# Substitutions in a minibinder against a TNase-like protein

The target was a TNase-like domain-containing protein from Hyphomicrobiales, possibly one domain of a longer chain, and the binder was a 64-residue helical minibinder.

Target sequence: MKSVLRIAFAFLLVAPQAGAATYEAVDGNRIIVLDGDTVALPCKKPGRGCAERVRLRDIDAPEVFHPDCAEGLQQGLKAKERLAQLIRGKVVYVERDGHKDIYGRTLGALRIGSSSGVNAGMQLVREDLARPWKAGAAAREERRLWWCGSVQ

Starting binder: EEEESEEDEEEILELLFLYILSAYDEYGDYFDDFEDFLEFIEENSDGNPIFEQALEAFKEFIGQ

The two are predicted to dock like this:
């Protein structure tokens, strides 16, 4: 056999990496924490509609603005406060993956101290203040039941 | 079937009031005036009636 396997394709990979993350360093004290999985970045000018909304990818915190029950709301407020604590006094690297959700929020993450630092959202999951996110109506109902307990 | 009790709804209202108060204490200085803060917070509620009720109570508490 005279031919050798061509490896040129592996060495000539020039395609842009879709979804490559970008990073922006932000003062954590300037980030508005809305709940355990959503933040607003600082406004450059004060006023309505300022600040980009960033939805923390891959996690789901209990609802604050649309609570299903008091226990769920209490857990949502606890998650919100913990996220604020994790970023307070820190340089936060806002990771953006280049996508937005159906509400126009940027999908991303908050990295503490460096672009490879602790993922604050995953830290909430490790602390049982958030859950891994799953798509679909069944997953939404499961999250509601989980946060509101099985008092049924 | 799960339904909110009147006690649960009252607790939710109180917790949301405290949330808004805490948010104003922590982030109010990011806004030019009180009305800008209110518009920002209300935008995030997506029109939820119990949240709007808490927001109205907060406005009254702040001195109207």
């Amino acid at each position: 056999m005279k031919s050798v396997l061509r490896i040129a394709f592996a060495f000539l990979l020039v395609a842009p990496q879709a979804g490559a993350a970008t990073y922006e360093a932000v003062d954590g004290n300037r980030i508005i924490v809305l709940d355990g999985d959503t933040v607003a970045l600082p406004c450059k000018k004060p006023g309505r509609g300022c600040a980009e909304r960033v939805r923390l990818r891959d996690i789901d915190a209990p609802e604050v603005f649309h609570p299903d029950c008091a226990e769920g709301l209490q857990q949502g407020l606890k998650a919100k406060e913990r996220l604020a604590q994790l970023i307070r006094g820190k340089v936060v690297y806002v990771e953006r993956d280049g996508h937005k959700d159906i509400y126009g929020r940027t999908l991303g993450a908050l990295r503490i101290g460096s672009s490879s630092g602790v993922n604050a959202g995953m830290q909430l999951v490790r602390e049982d203040l958030a859950r891994p996110w799953k798509a679909g109506a069944a997953a939404r109902e499961e999250r509601r039941l989980w946060w509101c307990g099985s008092v049924q | 079937e799960e339904e909110e009790s009147e006690e649960d709804e009252e607790e939710i209202l109180e917790l949301l009031f405290l949330y808004i108060l805490s948010a104003y204490d922590e982030y109010g200085d990011y806004f030019d005036d009180f009305e800008d803060f209110l518009e920002f917070i209300e935008e995030n509620s997506d029109g939820n009636p119990i949240f709007e009720q808490a927001l109205e109570a907060f406005k009254e508490f702040i001195g109207q």

The site on the target comprised a helix bearing Ala70, Leu73, Gln74, Leu77 and Lys80, the preceding loop from Val64 to Cys69, and a strand surface around Ile32 and Leu34. All structures and binding effects here came from computational prediction, not from experiments. Each trial was built on and compared with the best design so far, called the template.

## Trial 1: L15I, Y19N, I41F

Under L15I, Y19N and I41F, predicted binding was far worse. In the template, binder Leu15 lay against target Leu73, Gln74 and Leu77, Tyr19 reached target Leu34 and Phe65, and Ile41 grazed Phe65. The variant had no reliable placement, so the cause could not be traced.

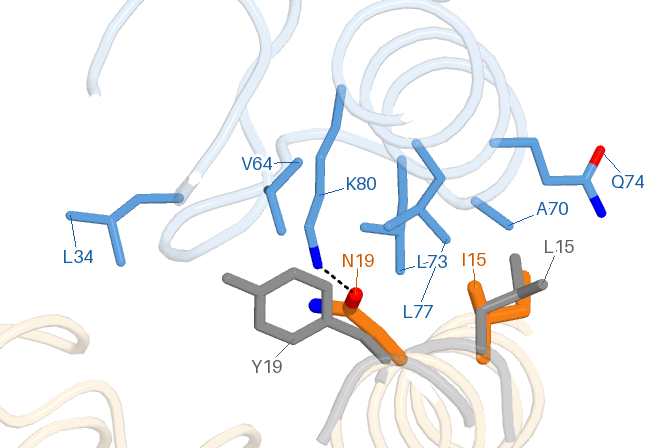
Y19N and L15I near target Leu34, Leu73 and Leu77, with old side chains gray, new ones orange and target residues blue. Here and below, any dashes link polar atoms that lie close in one sampled model; only those that persist from model to model count as bonds in the text.

## Trial 2: I12V, L15I, F40Y

The variant with I12V, L15I and F40Y was predicted to be a severely compromised binder, again without a dependable pose. Binder Ile12 had covered target Cys69, Ala70 and Leu73, and Phe40 had covered target Ile32, Leu34 and Ala40. L15I recurred from trial 1, and its β-branched side chain may suit the binder's helix poorly, but it was never tested alone.

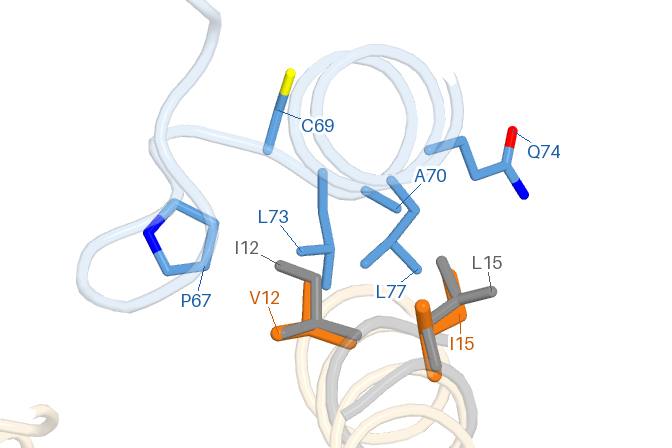
L15I and I12V beside target Ala70, Leu73 and Leu77.

## Trial 3: E39V

With E39V, the binder likely ranked alongside the template. Binder Glu39 had no persistent partner; valine touched target Arg48, while binder Leu15 lost contact with target Gln74. The starting design remained the template.

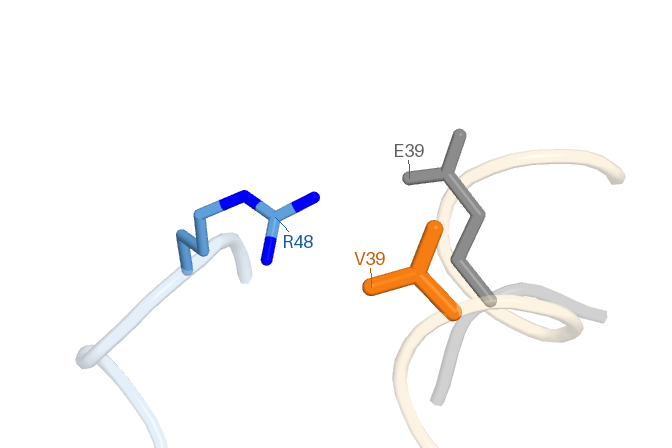
E39V beside target Arg48.

## Trial 4: E4Y

The substitution E4Y brought a predicted improvement. Binder Glu4, in the N-terminal loop, had made no lasting contact, whereas tyrosine hydrogen-bonded to the backbone of target Pro67. This extra anchor plausibly explained the gain, even though binder Glu26 lost its salt bridge to target Arg88. E4Y was carried forward.

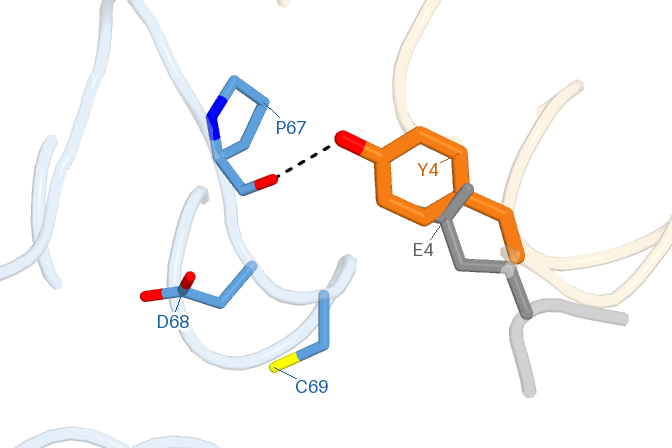
E4Y beside target Pro67, Asp68 and Cys69.

## Trial 5: Y19L, F31I, D46W

Under Y19L, F31I and D46W, modelled binding fell sharply. Binder Tyr19 had hydrogen-bonded to the backbone of target Leu34, Phe31 had rested on target Ile32, and Asp46 had skimmed target His66. No credible complex emerged to show which change mattered.

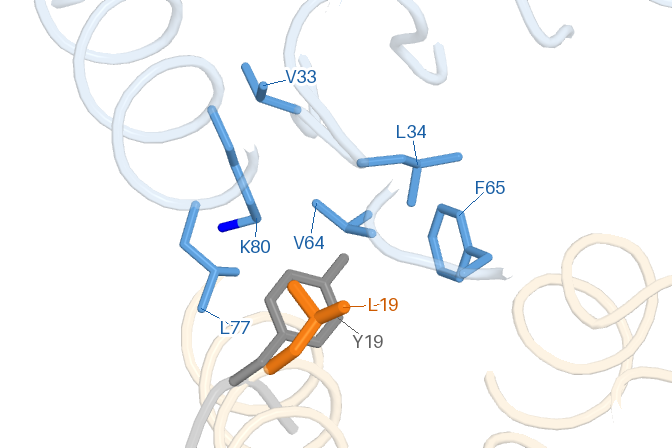
Y19L among target Leu34, Val64, Phe65 and Leu77.

## Trial 6: D8E, I41Y, N44A

The variant with D8E, I41Y and N44A behaved as an improved binder in the prediction. Binder Asp8 had only brushed target Ala70 in the template; the longer glutamate packed against Cys69 and Ala70 and hydrogen-bonded to the Ala70 backbone. In the binder's second helix, Tyr41 kept isoleucine's contact with target Phe65 and added Leu34, while Ala44 kept Phe65 but gave up asparagine's contact with Leu34.

Salt bridges also formed from binder Glu26 to target Arg88 and binder Asp32 to target Lys45. Longer reach and aromatic cover of a hydrophobic patch may both have helped, though neither was isolated. All three substitutions entered the template.

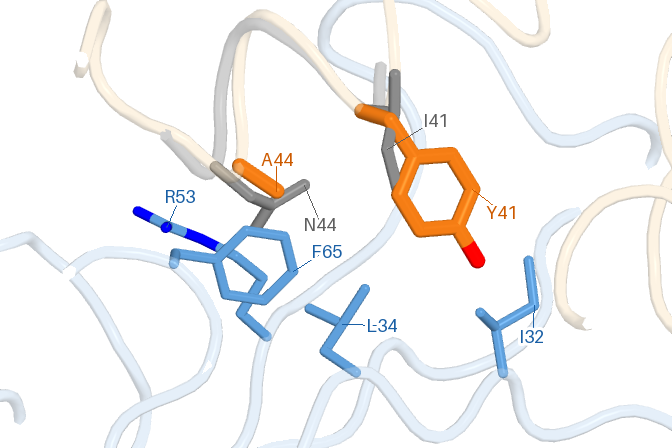
N44A and I41Y beside target Leu34 and Phe65.

## Trial 7: E3N, E8L, Y27T

With E3N, E8L and Y27T, the binder likely ranked far below the template, and its position was uncertain. Binder Glu3 had no regular partner, but Glu8 had hydrogen-bonded to the backbone of target Ala70, and Tyr27 to that of target Val33 while covering Ile32. Leucine cannot form a side-chain hydrogen bond and threonine is much shorter than tyrosine, so either could have contributed.

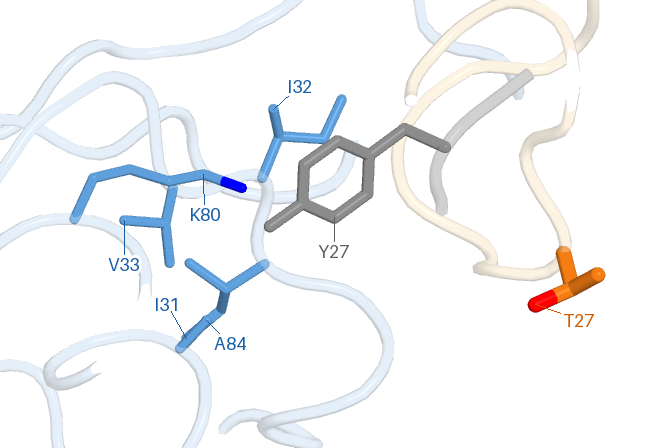
Y27T near target Ile32 and Val33, with the variant superimposed on the earlier design's pose.

## Trial 8: E26D

The substitution E26D left predicted binding about the same. The shorter acid on the binder kept the salt bridge to target Lys80, lost the one to Arg88 and stayed near the like-charged Glu81. The Arg88 bridge therefore seemed dispensable, and the template stood.

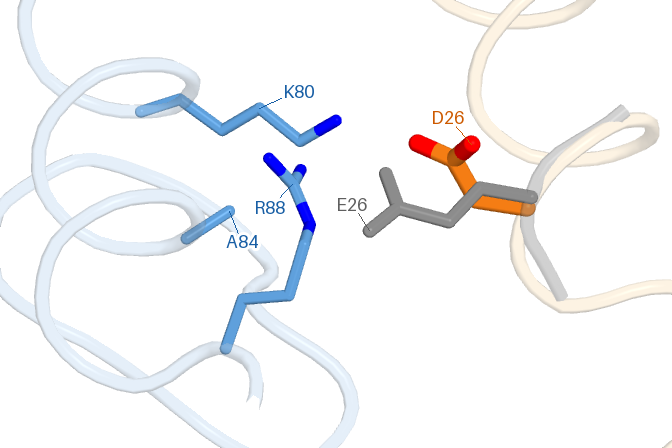
E26D beside target Lys80 and Arg88.

## Trial 9: E11N, F40L, D46H

Under E11N, F40L and D46H, computed binding was essentially unaffected. Binder Asn11 lost glutamate's hydrogen bond to target Gln74. Leu40 kept phenylalanine's hydrophobic partners and added target Ala51 and Arg53, while His46 met target Tyr103 where aspartate had grazed His66. Gains and losses may have cancelled, and none of these substitutions was kept.

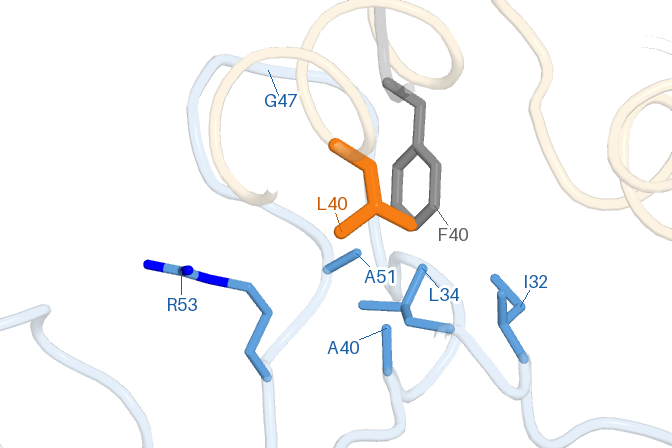
F40L among target Ile32, Leu34, Ala40, Ala51 and Arg53.

## Trial 10: D32E

Variant D32E was predicted to be roughly equivalent to the template and was not adopted. Binder Asp32 had formed a salt bridge with target Lys45, whereas glutamate found no stable partner. This ion pair between loops apparently contributed little.

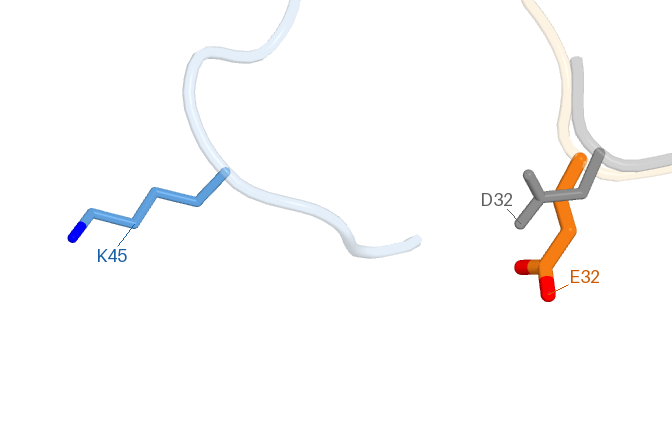
D32E beside target Lys45.

## Trial 11: Y19S

With Y19S, the binder likely ranked alongside the template, which was retained. Binder Tyr19 had hydrogen-bonded to the backbone of target Leu34 and packed against Val64, Phe65, Leu77 and Lys80; serine kept only Leu77. Binder Glu26 also lost its bridge to target Lys80. The contacts did not explain why so large a loss was tolerated.

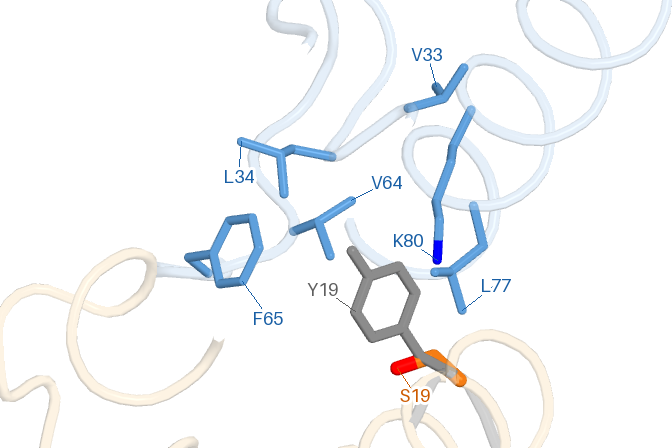
Y19S among target Leu34, Val64, Phe65, Leu77 and Lys80.

## Trial 12: E11D, Y19L, Y30M

The substitutions E11D, Y19L and Y30M produced no appreciable predicted change and were set aside. Binder Asp11 no longer reached target Gln74. Leu19 still touched target Val64, Leu77 and Lys80, and Met30 still covered target Ile32, but the tyrosines' hydrogen bonds to the backbones of target Leu34 and Asn29 disappeared. Tolerance of Y19L here cast suspicion on its companions in trial 5, although the template had since changed.

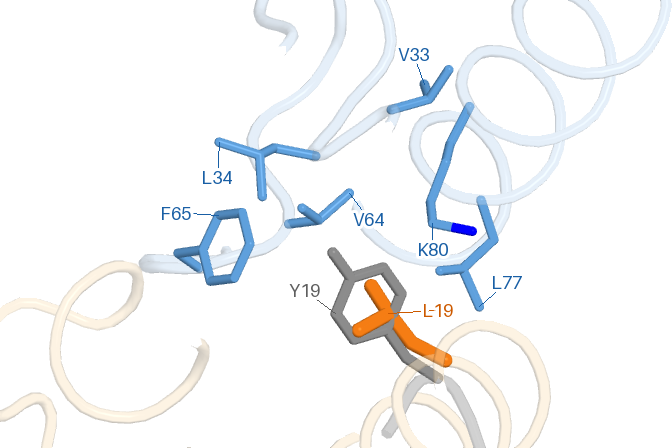
Y19L among target Val64, Leu77 and Lys80.

## Trial 13: F31I, E43S, A44S

Under F31I, E43S and A44S, predicted binding was worse. Binder Phe31 had packed against target Ile32 and Pro46, and isoleucine held neither. Ser43 lost glutamate's faint contact with target Arg48 and Gly49, while Ser44, like alanine, touched target Phe65. Losing the aromatic ring was a plausible cause, consistent with trial 5, but the serines might also have weakened the binder's second helix.

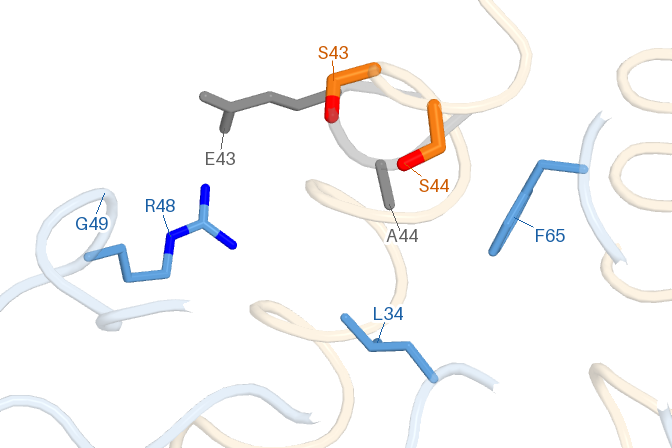
A44S and E43S near target Arg48, Gly49 and Phe65.

## Trial 14: E39G

Variant E39G behaved much like the template in the prediction and was not kept. Glutamate and glycine alike only skirted target Arg48. As with valine earlier, this suggested that binder position 39 mattered little.

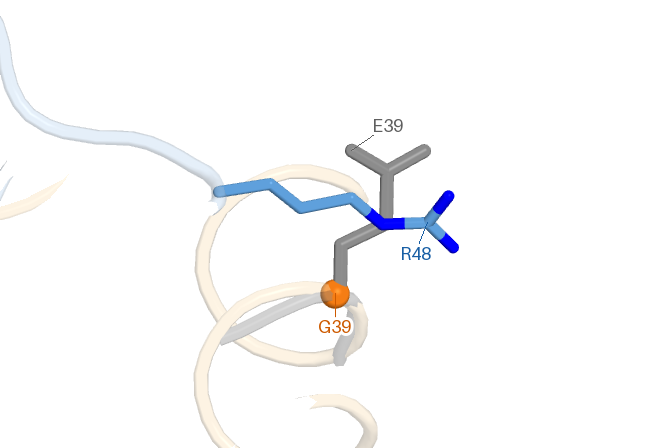
E39G beside target Arg48.

## Trial 15: L16Y, Y30S, Y41F

With L16Y, Y30S and Y41F, the binder likely ranked far below the template and had no trustworthy pose. Binder Leu16 had contacted target Leu73, Tyr30 had covered target Ile32 and Pro46, and Tyr41 had spanned target Leu34 and Phe65. Crowding at position 16 or lost bulk at 30 might have been responsible, but the effects could not be separated.

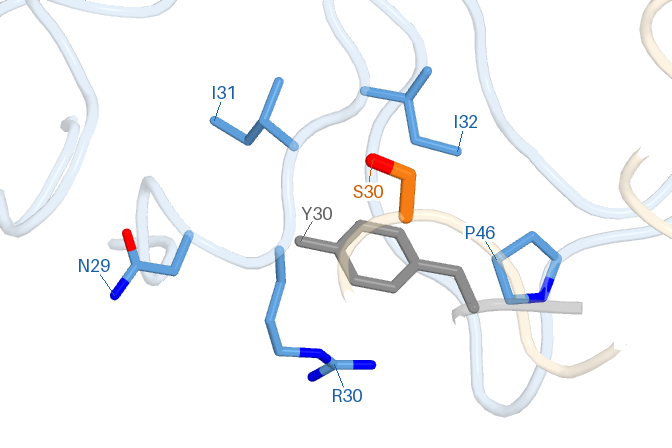
Y30S near target Asn29, Ile32 and Pro46, with the variant overlaid on the earlier design's pose.

## Trial 16: D46S

The substitution D46S made no real difference to predicted binding, so the template stayed. In this binder loop, serine grazed target His66 just as aspartate had, suggesting that the charge was unnecessary.

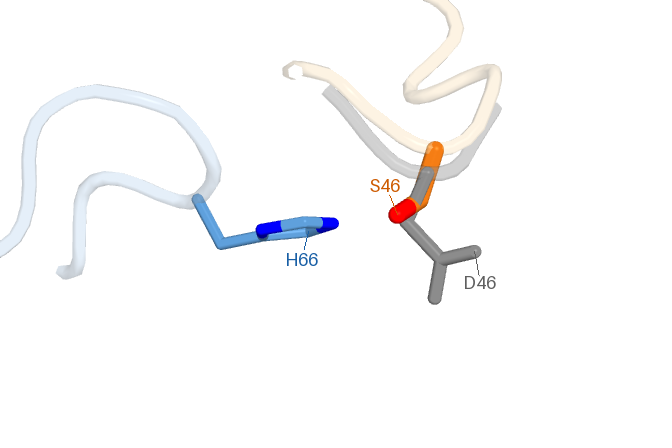
D46S beside target His66.

## Trial 17: E11H

Under E11H, modelled binding was about the same, and the template was unchanged. Binder His11 kept glutamate's packing on target Ala70 but lost the hydrogen bond to Gln74. Together with the asparagine and aspartate variants, this implied that the bond was optional.

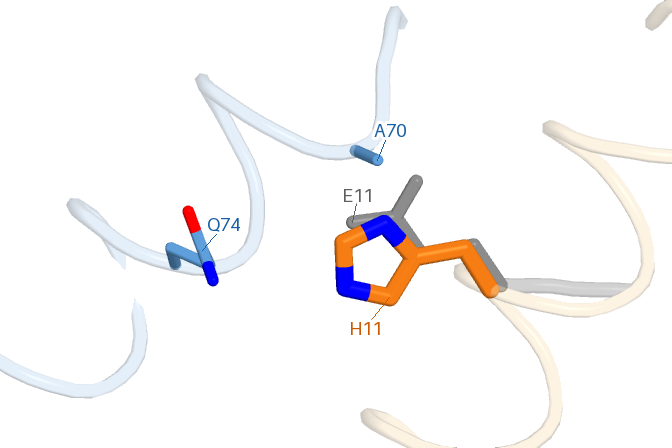
E11H beside target Ala70 and Gln74.

## Trial 18: D46E

Variant D46E was predicted to be on a par with the template and was not adopted. The longer acid still made only glancing contact with target His66. Binder Asp32 lost its bridge to target Lys45, again with no evident cost.

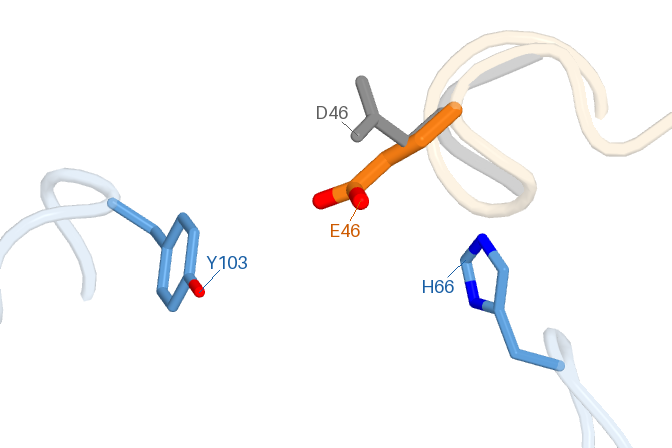
D46E near target His66 and Tyr103.

## The final design and what the target wants

The best design came from trial 6 and carried E4Y, D8E, I41Y and N44A. It was predicted to bind far better than the starting design, with a confidently modelled interface.

Final binder: EEEYSEEEEEEILELLFLYILSAYDEYGDYFDDFEDFLEFYEEASDGNPIFEQALEAFKEFIGQ

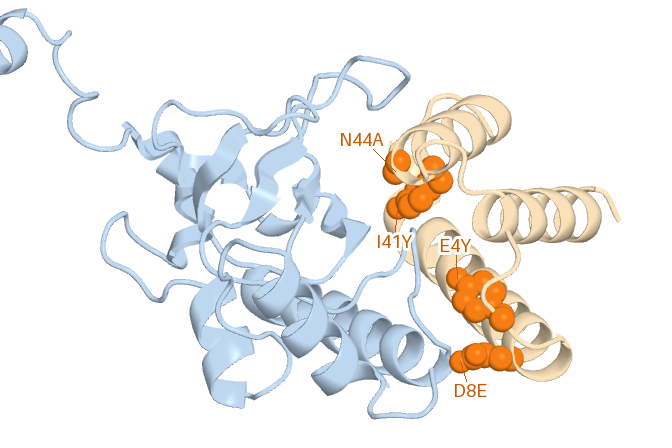
The final complex, with the target pale blue, the binder pale orange and side chains that differ from the start as orange spheres.

The predictions favored hydrophobic cover of both the target's helix and its strand surface. Binder Ile12, Leu15 and Leu16 covered target Leu73, while binder Tyr27, Tyr30, Phe31, Phe40 and Tyr41 spread over target Ile32, Leu34 and Phe65. They also favored side chains able to reach exposed target backbone: tyrosine at binder position 4 for Pro67, the only gain isolated to one substitution, and glutamate at 8 for Ala70, which arrived together with Tyr41 and Ala44.

Binder positions 11, 39 and 46 tolerated varied side chains, and the peripheral salt bridges seemed expendable. Position 19 accepted serine or leucine in the later template despite tyrosine's extensive contacts, and methionine at 30 and leucine at 40 were tolerated in combinations. The predictions argued against combinations that put isoleucine at binder position 15 or 31, or small polar residues at 27 or 30, although none of those substitutions was tested alone.